Engineer: A loop tyrosine, with a ring to pack against and a hydroxyl for hydrogen bonding, marks this site on translation initiation factor IF-1. The binder is a helical miniprotein of 90 residues.

The target sequence is MSKSDVIEIEGVVIEKLPNTMFQVELENGHQVLAHISGKLRMNYIRILPGDKVTIELSPYDLSKGRIIWRDK

The starting binder is SMTLAEQLQALLDELKAGGDPDDIWRRAHEVLAEIPDRAVRNFFNAFVDDIMDDLADALKAPQEDETPEAFFALFQVMTNMVDELEKAQQ

Predicted complex (target, then binder):
Amino acid sequence: MSKSDVIEIEGVVIEKLPNTMFQVELENGHQVLAHISGKLRMNYIRILPGDKVTIELSPYDLSKGRIIWRDK
Amino acid sequence: SMTLAEQLQALLDELKAGGDPDDIWRRAHEVLAEIPDRAVRNFFNAFVDDIMDDLADALKAPQEDETPEAFFALFQVMTNMVDELEKAQQ
């Protein structure tokens, strides 16, 4: 439990926030504050409201995460 | 002694003052290495990498949408999250 694998979950982007953060609604209805991963940014992936994304959740605070993938 | 969040804040202050991003990136990992939980440490290592991968380029050739100030703000968010982590572990 305390040493489980990284949690990845899908969600839909609700809103782009200041400081390059995003509000994302998860499949279970909870909302997560997330930043875009450097890999996506390096590939010039633009994240917009309505996009379906994969979030790597923070293990210390499940309301925080990083966006690691954008579905087409 | 200084908390991890205070150490990260000092690194951000150095970065804003024109400090070497590569040196600060390495030192940020050294600070984060003190986080005892491996999964939490890995999350923050990835976070700082997300910030620093692009910051060096932004400092050399600022773009309208990817300014150094935006990455400084993201670094501040990371620092605040480490502060929250440390306070929760008291």
């Amino acid at each position: 439990m305390s040493k489980s694998d990284v949690i990845e979950i899908e969600g839909v982007v609700i809103e782009k926030l200041p400081n390059t953060m995003f509000q994302v609604e998860l499949e279970n209805g909870h909302q997560v504050l997330a930043h875009i991963s450097g890999k996506l940014r390096m590939n010039y992936i633009r994240i917009l409201p309505g996009d379906k994304v994969t979030i790597e959740l923070s293990p210390y605070d499940l309301s925080k995460g990083r966006i690691i993938w954008r579905d087409k | 002694s200084m908390t991890l969040a205070e150490q990260l804040q000092a690194l951000l202050d150095e970065l804003k003052a024109g400090g070497d991003p590569d040196d600060i990136w390495r030192r940020a990992h050294e600070v984060l290495a003190e986080i005892p939980d491996r999964a939490v440490r890995n999350f923050f290592n990835a976070f700082v990498d997300d910030i620093m991968d692009d910051l060096a380029d932004a400092l050399k050739a600022p773009q309208e949408d990817e300014t150094p100030e935006a990455f400084f703000a993201l670094f501040q968010v990371m620092t605040n999250m480490v502060d929250e982590l440390e306070k929760a572990q008291q």

Analyst: The binder faces the site mainly with its third and fourth helices. However plausible they seem, all structures and binding effects here are computed, not measured.

Engineer: Each step is compared with the incumbent, the best design so far. What is the predicted effect of asparagine in place of Asp50?

Analyst: Decline, and a large one. Asp50, on helix 3, hydrogen-bonds to the target's His35 and Gly38 backbone and forms a salt bridge with its Arg66. Asparagine is similar in shape but neutral, and the variant has no reliable pose, suggesting that the charge matters.

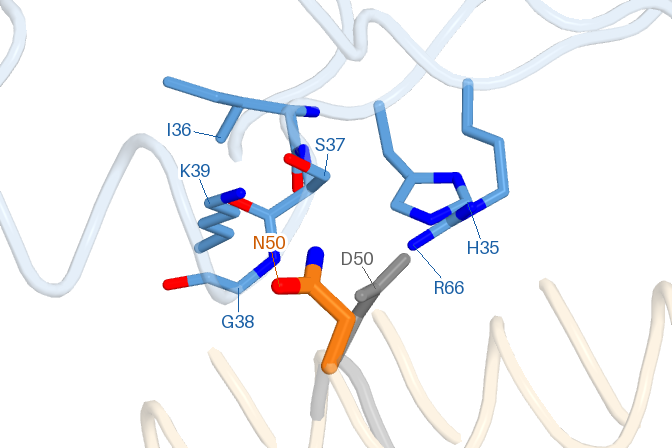
Asparagine (orange) in place of Asp50 (gray), overlaid on the incumbent's pose, with target residues including His35, Gly38 and Arg66 in blue. In every panel, a dashed line is a polar contact in that particular model; some don't hold up in repeat predictions, and the text doesn't count them.

Engineer: Is glutamate in place of Met81 expected to enhance or reduce affinity?

Analyst: It is expected to enhance it. On helix 4, methionine only rests against the target's Tyr60 and Lys64. Glutamate hydrogen-bonds to the tyrosine and pairs with the lysine's charge, so a polar tip seems to suit this spot. This becomes the incumbent.

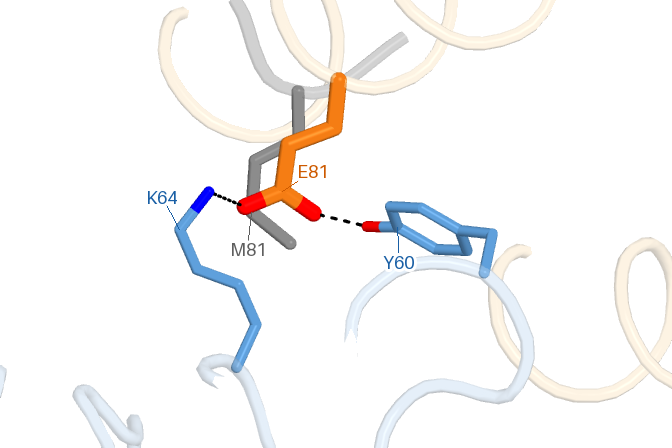
Glutamate in place of Met81, beside target Tyr60 and Lys64.

Engineer: Does serine in place of Phe47, with leucine in place of Glu81, sacrifice binding strength?

Analyst: Yes, much of the predicted strength goes. Phe47's ring lies against target His35, and Glu81 makes polar bonds that leucine cannot. The variant cannot be placed with confidence, and either substitution could be responsible.

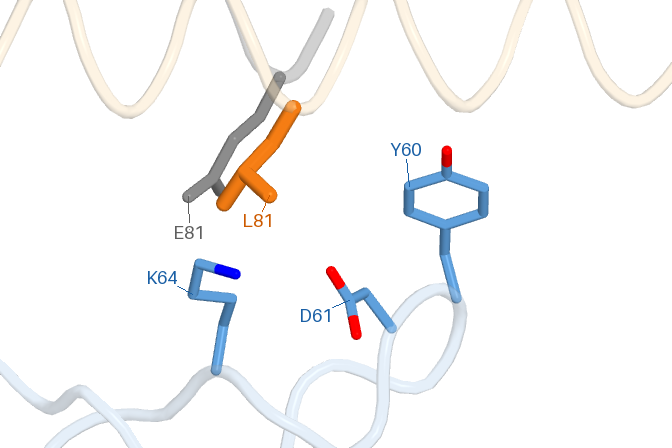
Leucine in place of Glu81, near target Tyr60, Asp61 and Lys64.

Engineer: With asparagine in place of Phe43, does the binder hold on as well as before?

Analyst: No, its modelled hold is far weaker. From helix 3, Phe43 touches the target's whole stretch from Glu56 to Tyr60, plus Gly65 and Arg66. A small polar amide probably cannot cover that surface, and no dependable complex emerges.

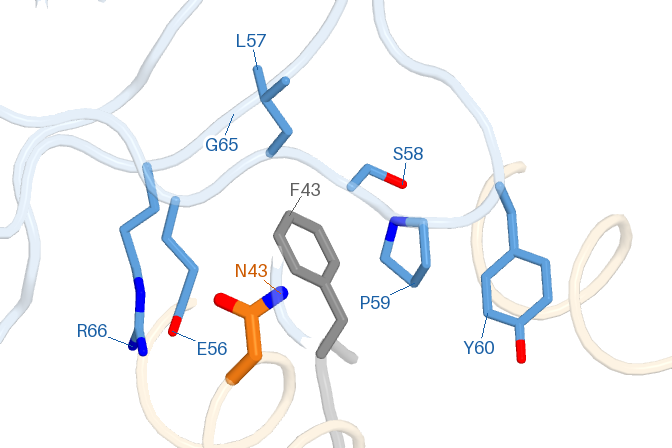
Asparagine in place of Phe43, among target Glu56 to Tyr60, Gly65 and Arg66.

Engineer: What verdict describes glycine in place of Ala73?

Analyst: Improvement, as predicted. This helix 4 position goes from resting on target Asn19 to hardly reaching it, while the binder's Glu84 gains a salt bridge with target Lys64. Losing the methyl may let the helix settle differently, though the local contact alone doesn't explain the gain. The glycine is kept.

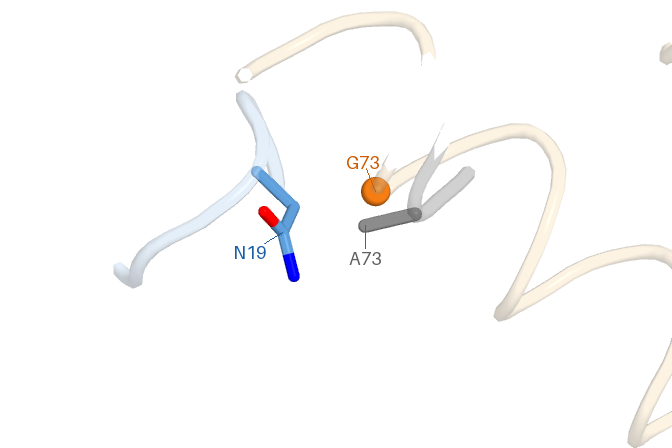
Glycine in place of Ala73, next to target Asn19.

Engineer: Should phenylalanine in place of Ala46 raise or lower affinity?

Analyst: It is expected to lower it. Both side chains meet target Arg66 from helix 3. The binder's Val77 gains contact with target Met21, but its Phe43 loses target Leu57. A rigid ring may fit awkwardly here, although these contacts don't settle the cause.

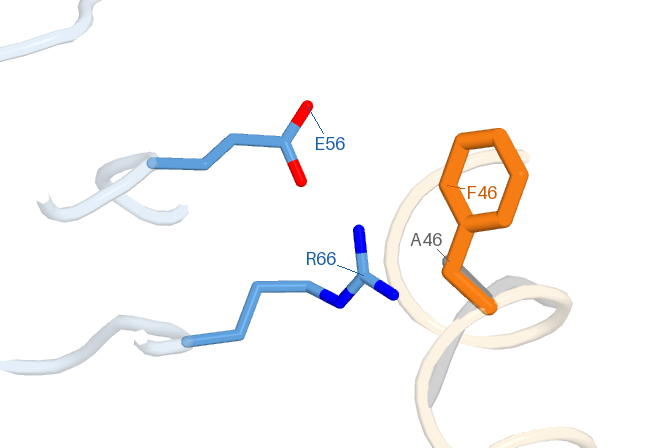
Phenylalanine in place of Ala46, by target Glu56 and Arg66.

Engineer: Does tyrosine in place of Glu81 cost any strength?

Analyst: No, predicted strength is about the same. Tyrosine still leans on target Lys64, but gives up the salt bridge and the hydrogen bond to target Tyr60. Elsewhere, Val77 gains target Met21, while Val40 and Phe43 lose target Pro59 and Leu57, respectively. The charge therefore seems dispensable, but the incumbent keeps glutamate.

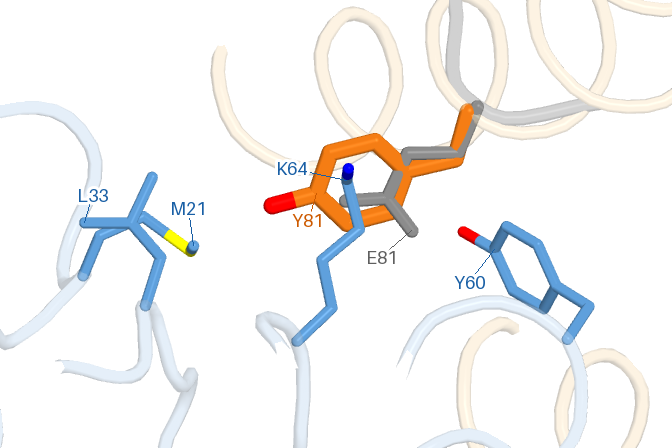
Tyrosine in place of Glu81, with target Met21, Leu33, Tyr60 and Lys64.

Engineer: With valine in place of Ile24 and aspartate in place of Leu74, is the grip as good?

Analyst: No, it is predicted to be much poorer, with no trustworthy pose. Ile24, on helix 2, has no steady target contact, whereas Leu74, on helix 4, sits against the target's Met21 and His35. A charge in that largely nonpolar contact is the likelier problem, but the two substitutions aren't separated.

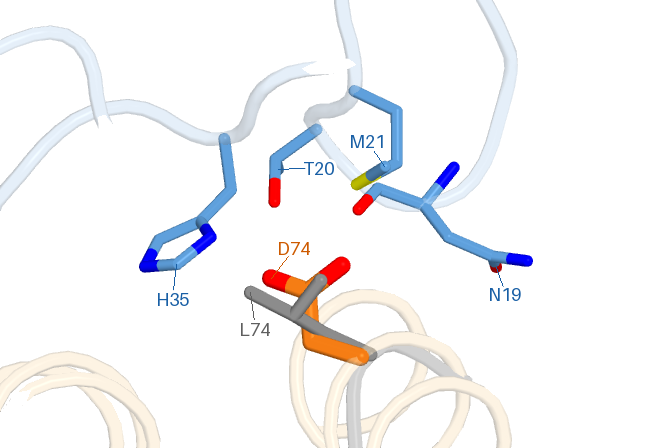
Aspartate in place of Leu74, overlaid on the incumbent's pose, near target Met21 and His35.

Engineer: And isoleucine in place of Leu74?

Analyst: Decline, by the prediction. Isoleucine touches target Asn19 instead of Met21 and His35, and the binder's Phe71 loses target Thr20. Isoleucine is as greasy as leucine but branches nearer the backbone, so shape appears to count.

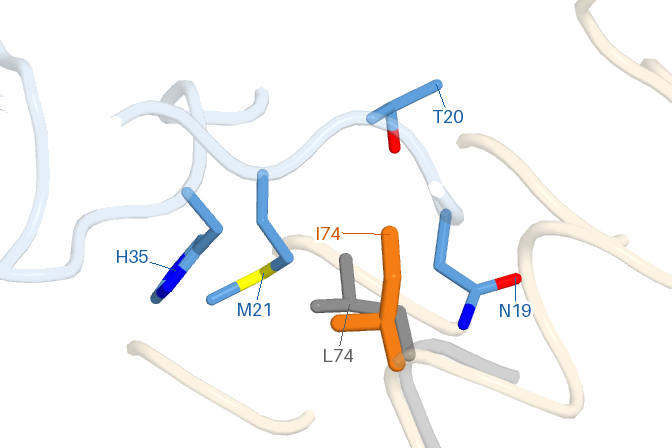
Isoleucine in place of Leu74, with target Asn19, Thr20, Met21 and His35.

Engineer: Is alanine in place of Phe44, with methionine in place of Phe71, enhancing or reducing?

Analyst: It is expected to be strongly reducing. In the incumbent, Phe44 on helix 3 meets target Tyr60, and Phe71 on helix 4 meets target Thr20 and Arg41. With both rings gone, the binder's placement is uncertain. Lost packing is plausible, though neither ring's share is known.

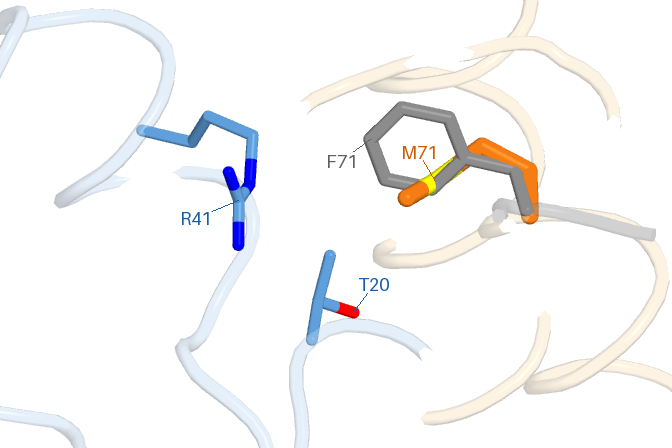
Methionine in place of Phe71, beside target Thr20 and Arg41.

Engineer: Is strength sacrificed with histidine in place of Asp50?

Analyst: Yes, computed strength falls sharply, and no convincing pose remains. Histidine can hydrogen-bond, but it is bulkier and lacks the negative charge, so it probably cannot reproduce aspartate's links to the target's His35, Gly38 and Arg66.

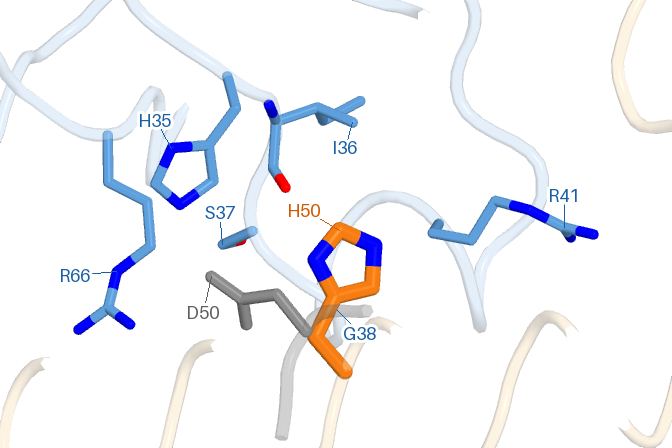
Histidine in place of Asp50, near target His35 to Gly38, Arg41 and Arg66.

Engineer: With threonine in place of Asp53 and tyrosine in place of Leu85, does the binder still hold on as well?

Analyst: Yes, and even better in the model. Asp53, on helix 3, has no consistent partner, whereas threonine reaches target Met42. On helix 4, tyrosine lies against target Tyr60 as leucine does, perhaps with a broader face. Either could supply the gain, and both carry forward.

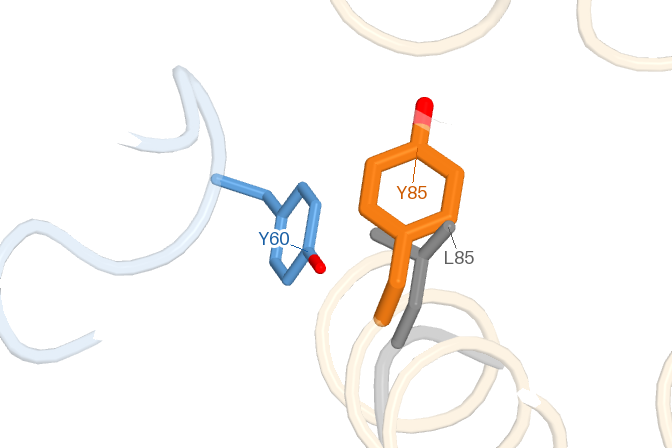
Tyrosine in place of Leu85, next to target Tyr60.

Engineer: How would you sum up tryptophan in place of Asp50?

Analyst: A steep predicted decline. Aspartate fits closely against the target's His35, Ser37 and Gly38 while pairing with its Arg66. A large neutral indole presumably matches neither the space nor the charge, and the bound arrangement is left unresolved.

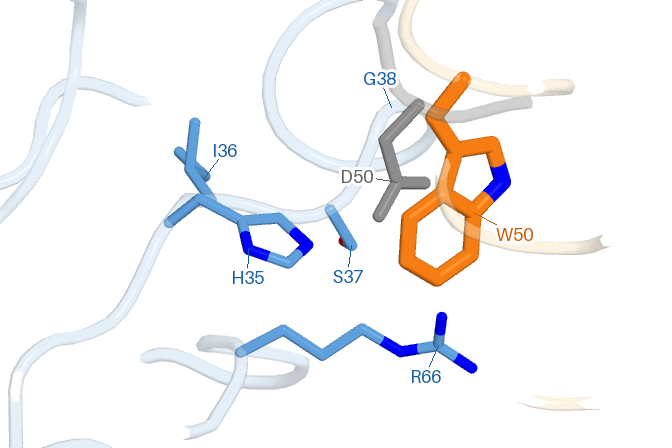
Tryptophan in place of Asp50, with target His35 to Gly38 and Arg66.

Engineer: Which way should affinity move with aspartate in place of Phe43?

Analyst: It is expected to drop a long way. Aspartate hydrogen-bonds to target Ser58 and touches Pro59, but the ring's other contacts vanish, and the binder's Val40 also loses target Pro59. One hydrogen bond seems a poor trade for broad packing.

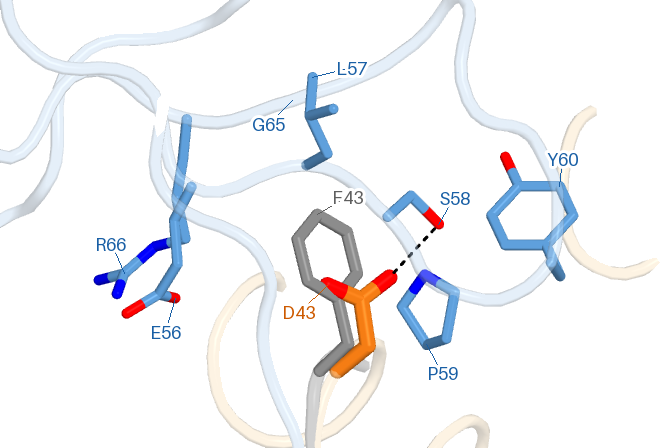
Aspartate in place of Phe43, among target Glu56 to Tyr60, Gly65 and Arg66.

Engineer: Does methionine in place of Phe43, with leucine in place of Phe47, give up strength?

Analyst: Yes, a great deal in the prediction, which yields no credible pose. Both replacements are hydrophobic, so greasiness alone seems insufficient. A flat ring may be needed around target Pro59, against target His35, or at both.

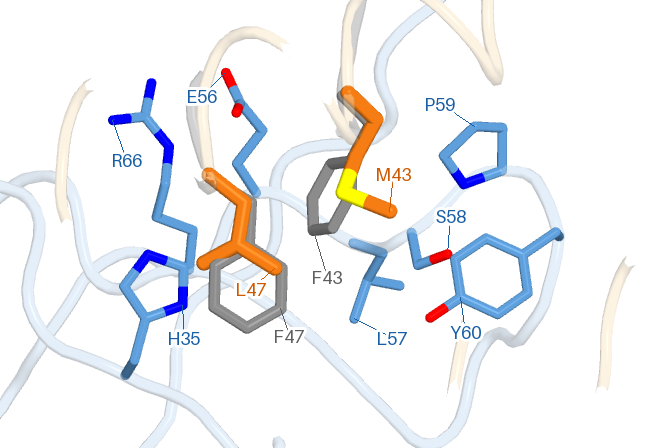
Methionine in place of Phe43 and leucine in place of Phe47, near target His35, Pro59 and Arg66.

Engineer: With serine in place of Ala39 and glycine in place of Asp54, is the target held as firmly?

Analyst: Yes, and more firmly, as modelled. Both sit on helix 3. Serine keeps alanine's contact with target Pro59 but not Asp5, and glycine only grazes target Arg41, losing the salt bridge. Thr53 leaves target Met42, while the binder's loop residue Asp65 gains target Lys16. These contacts don't clearly explain the gain or single out either substitution. Both join the incumbent.

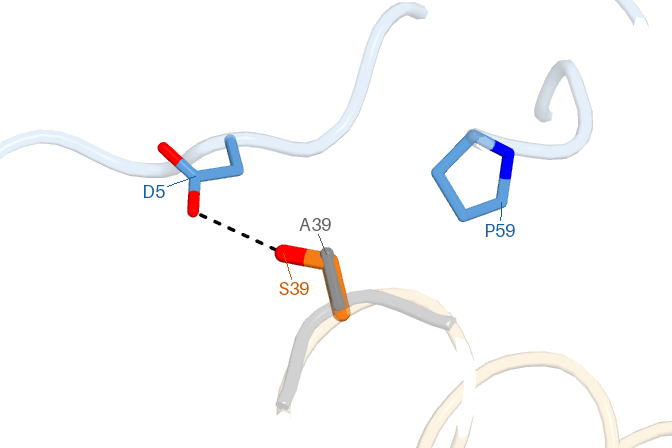
Serine in place of Ala39, by target Asp5 and Pro59.

Engineer: On this incumbent, what is the word for tryptophan in place of Asp50?

Analyst: Decline, again predicted to be large. Here tryptophan has a pose, lying against the target's Ile36, Gly38 and Arg41, but without aspartate's hydrogen bonds and salt bridge. Phe43 gains target His35 and a backbone hydrogen bond with target Arg66, yet Phe43, Ala46 and Phe71 lose other packing. The new contacts apparently cannot replace the polar network.

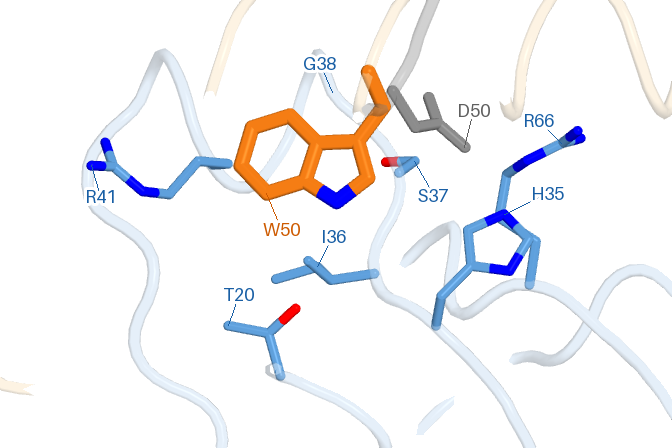
Tryptophan in place of Asp50, with target residues including Ile36, Gly38, Arg41 and Arg66.

Engineer: Is glutamine in place of Ala46 expected to enhance or reduce affinity?

Analyst: It is expected to do neither. Glutamine keeps the contact with target Arg66 and adds a hydrogen bond to it, while Phe43 loses target Leu57. Those effects may cancel, whereas phenylalanine here incurs the same loss without that bond. Alanine stays.

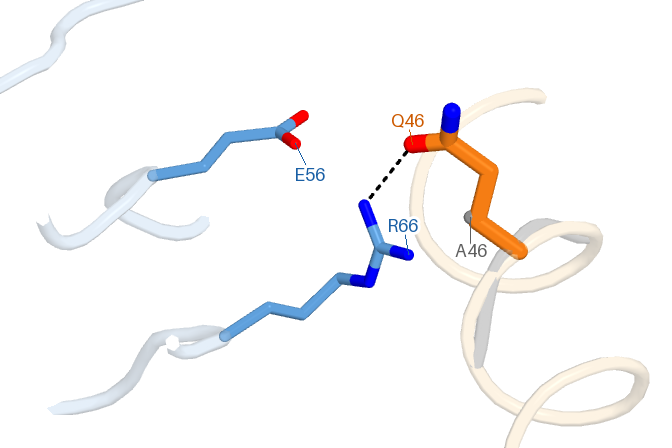
Glutamine in place of Ala46, beside target Glu56 and Arg66.

Engineer: Which design is best overall?

Analyst: The one carrying Ser39, Thr53, Gly54, Gly73, Glu81 and Tyr85. It is predicted to bind far better than the start, with a confidently modelled interface.

Its sequence is SMTLAEQLQALLDELKAGGDPDDIWRRAHEVLAEIPDRSVRNFFNAFVDDIMTGLADALKAPQEDETPEAFFGLFQVMTNEVDEYEKAQQ

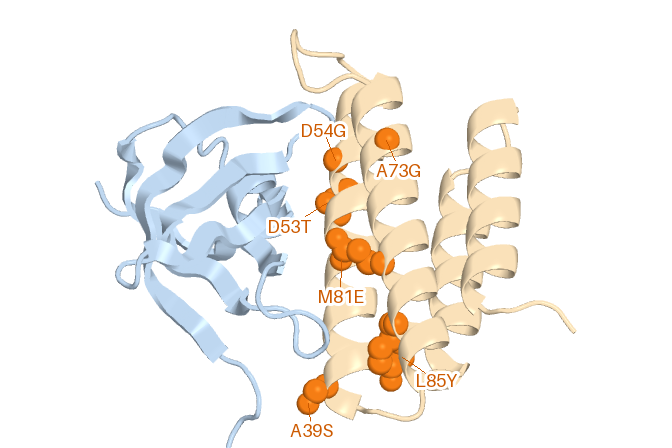
The final complex, with the target pale blue, the binder pale orange and side chains that differ from the start as orange spheres.

Engineer: What does this target want from a binder?

Analyst: The predictions favor two anchors on helix 3: aspartate at 50, linking the target's His35, Gly38 and Arg66, and phenylalanine at 43, covering the target surface around Pro59. They also favor leucine at 74, against target Met21 and His35, and keeping the rings at 44, 47 and 71, though the evidence for those rings comes only from paired substitutions.

Near the target's Tyr60 and Lys64, glutamate or tyrosine suits binder position 81, and tyrosine at 85 is favored together with threonine at 53. Glycine suits 73, serine at 39 with glycine at 54 is favored as a pair, and 46 accepts alanine or glutamine. The predictions argue against neutral or bulky replacements at 50, small polar side chains at 43, phenylalanine at 46, and isoleucine or probably a charge at 74.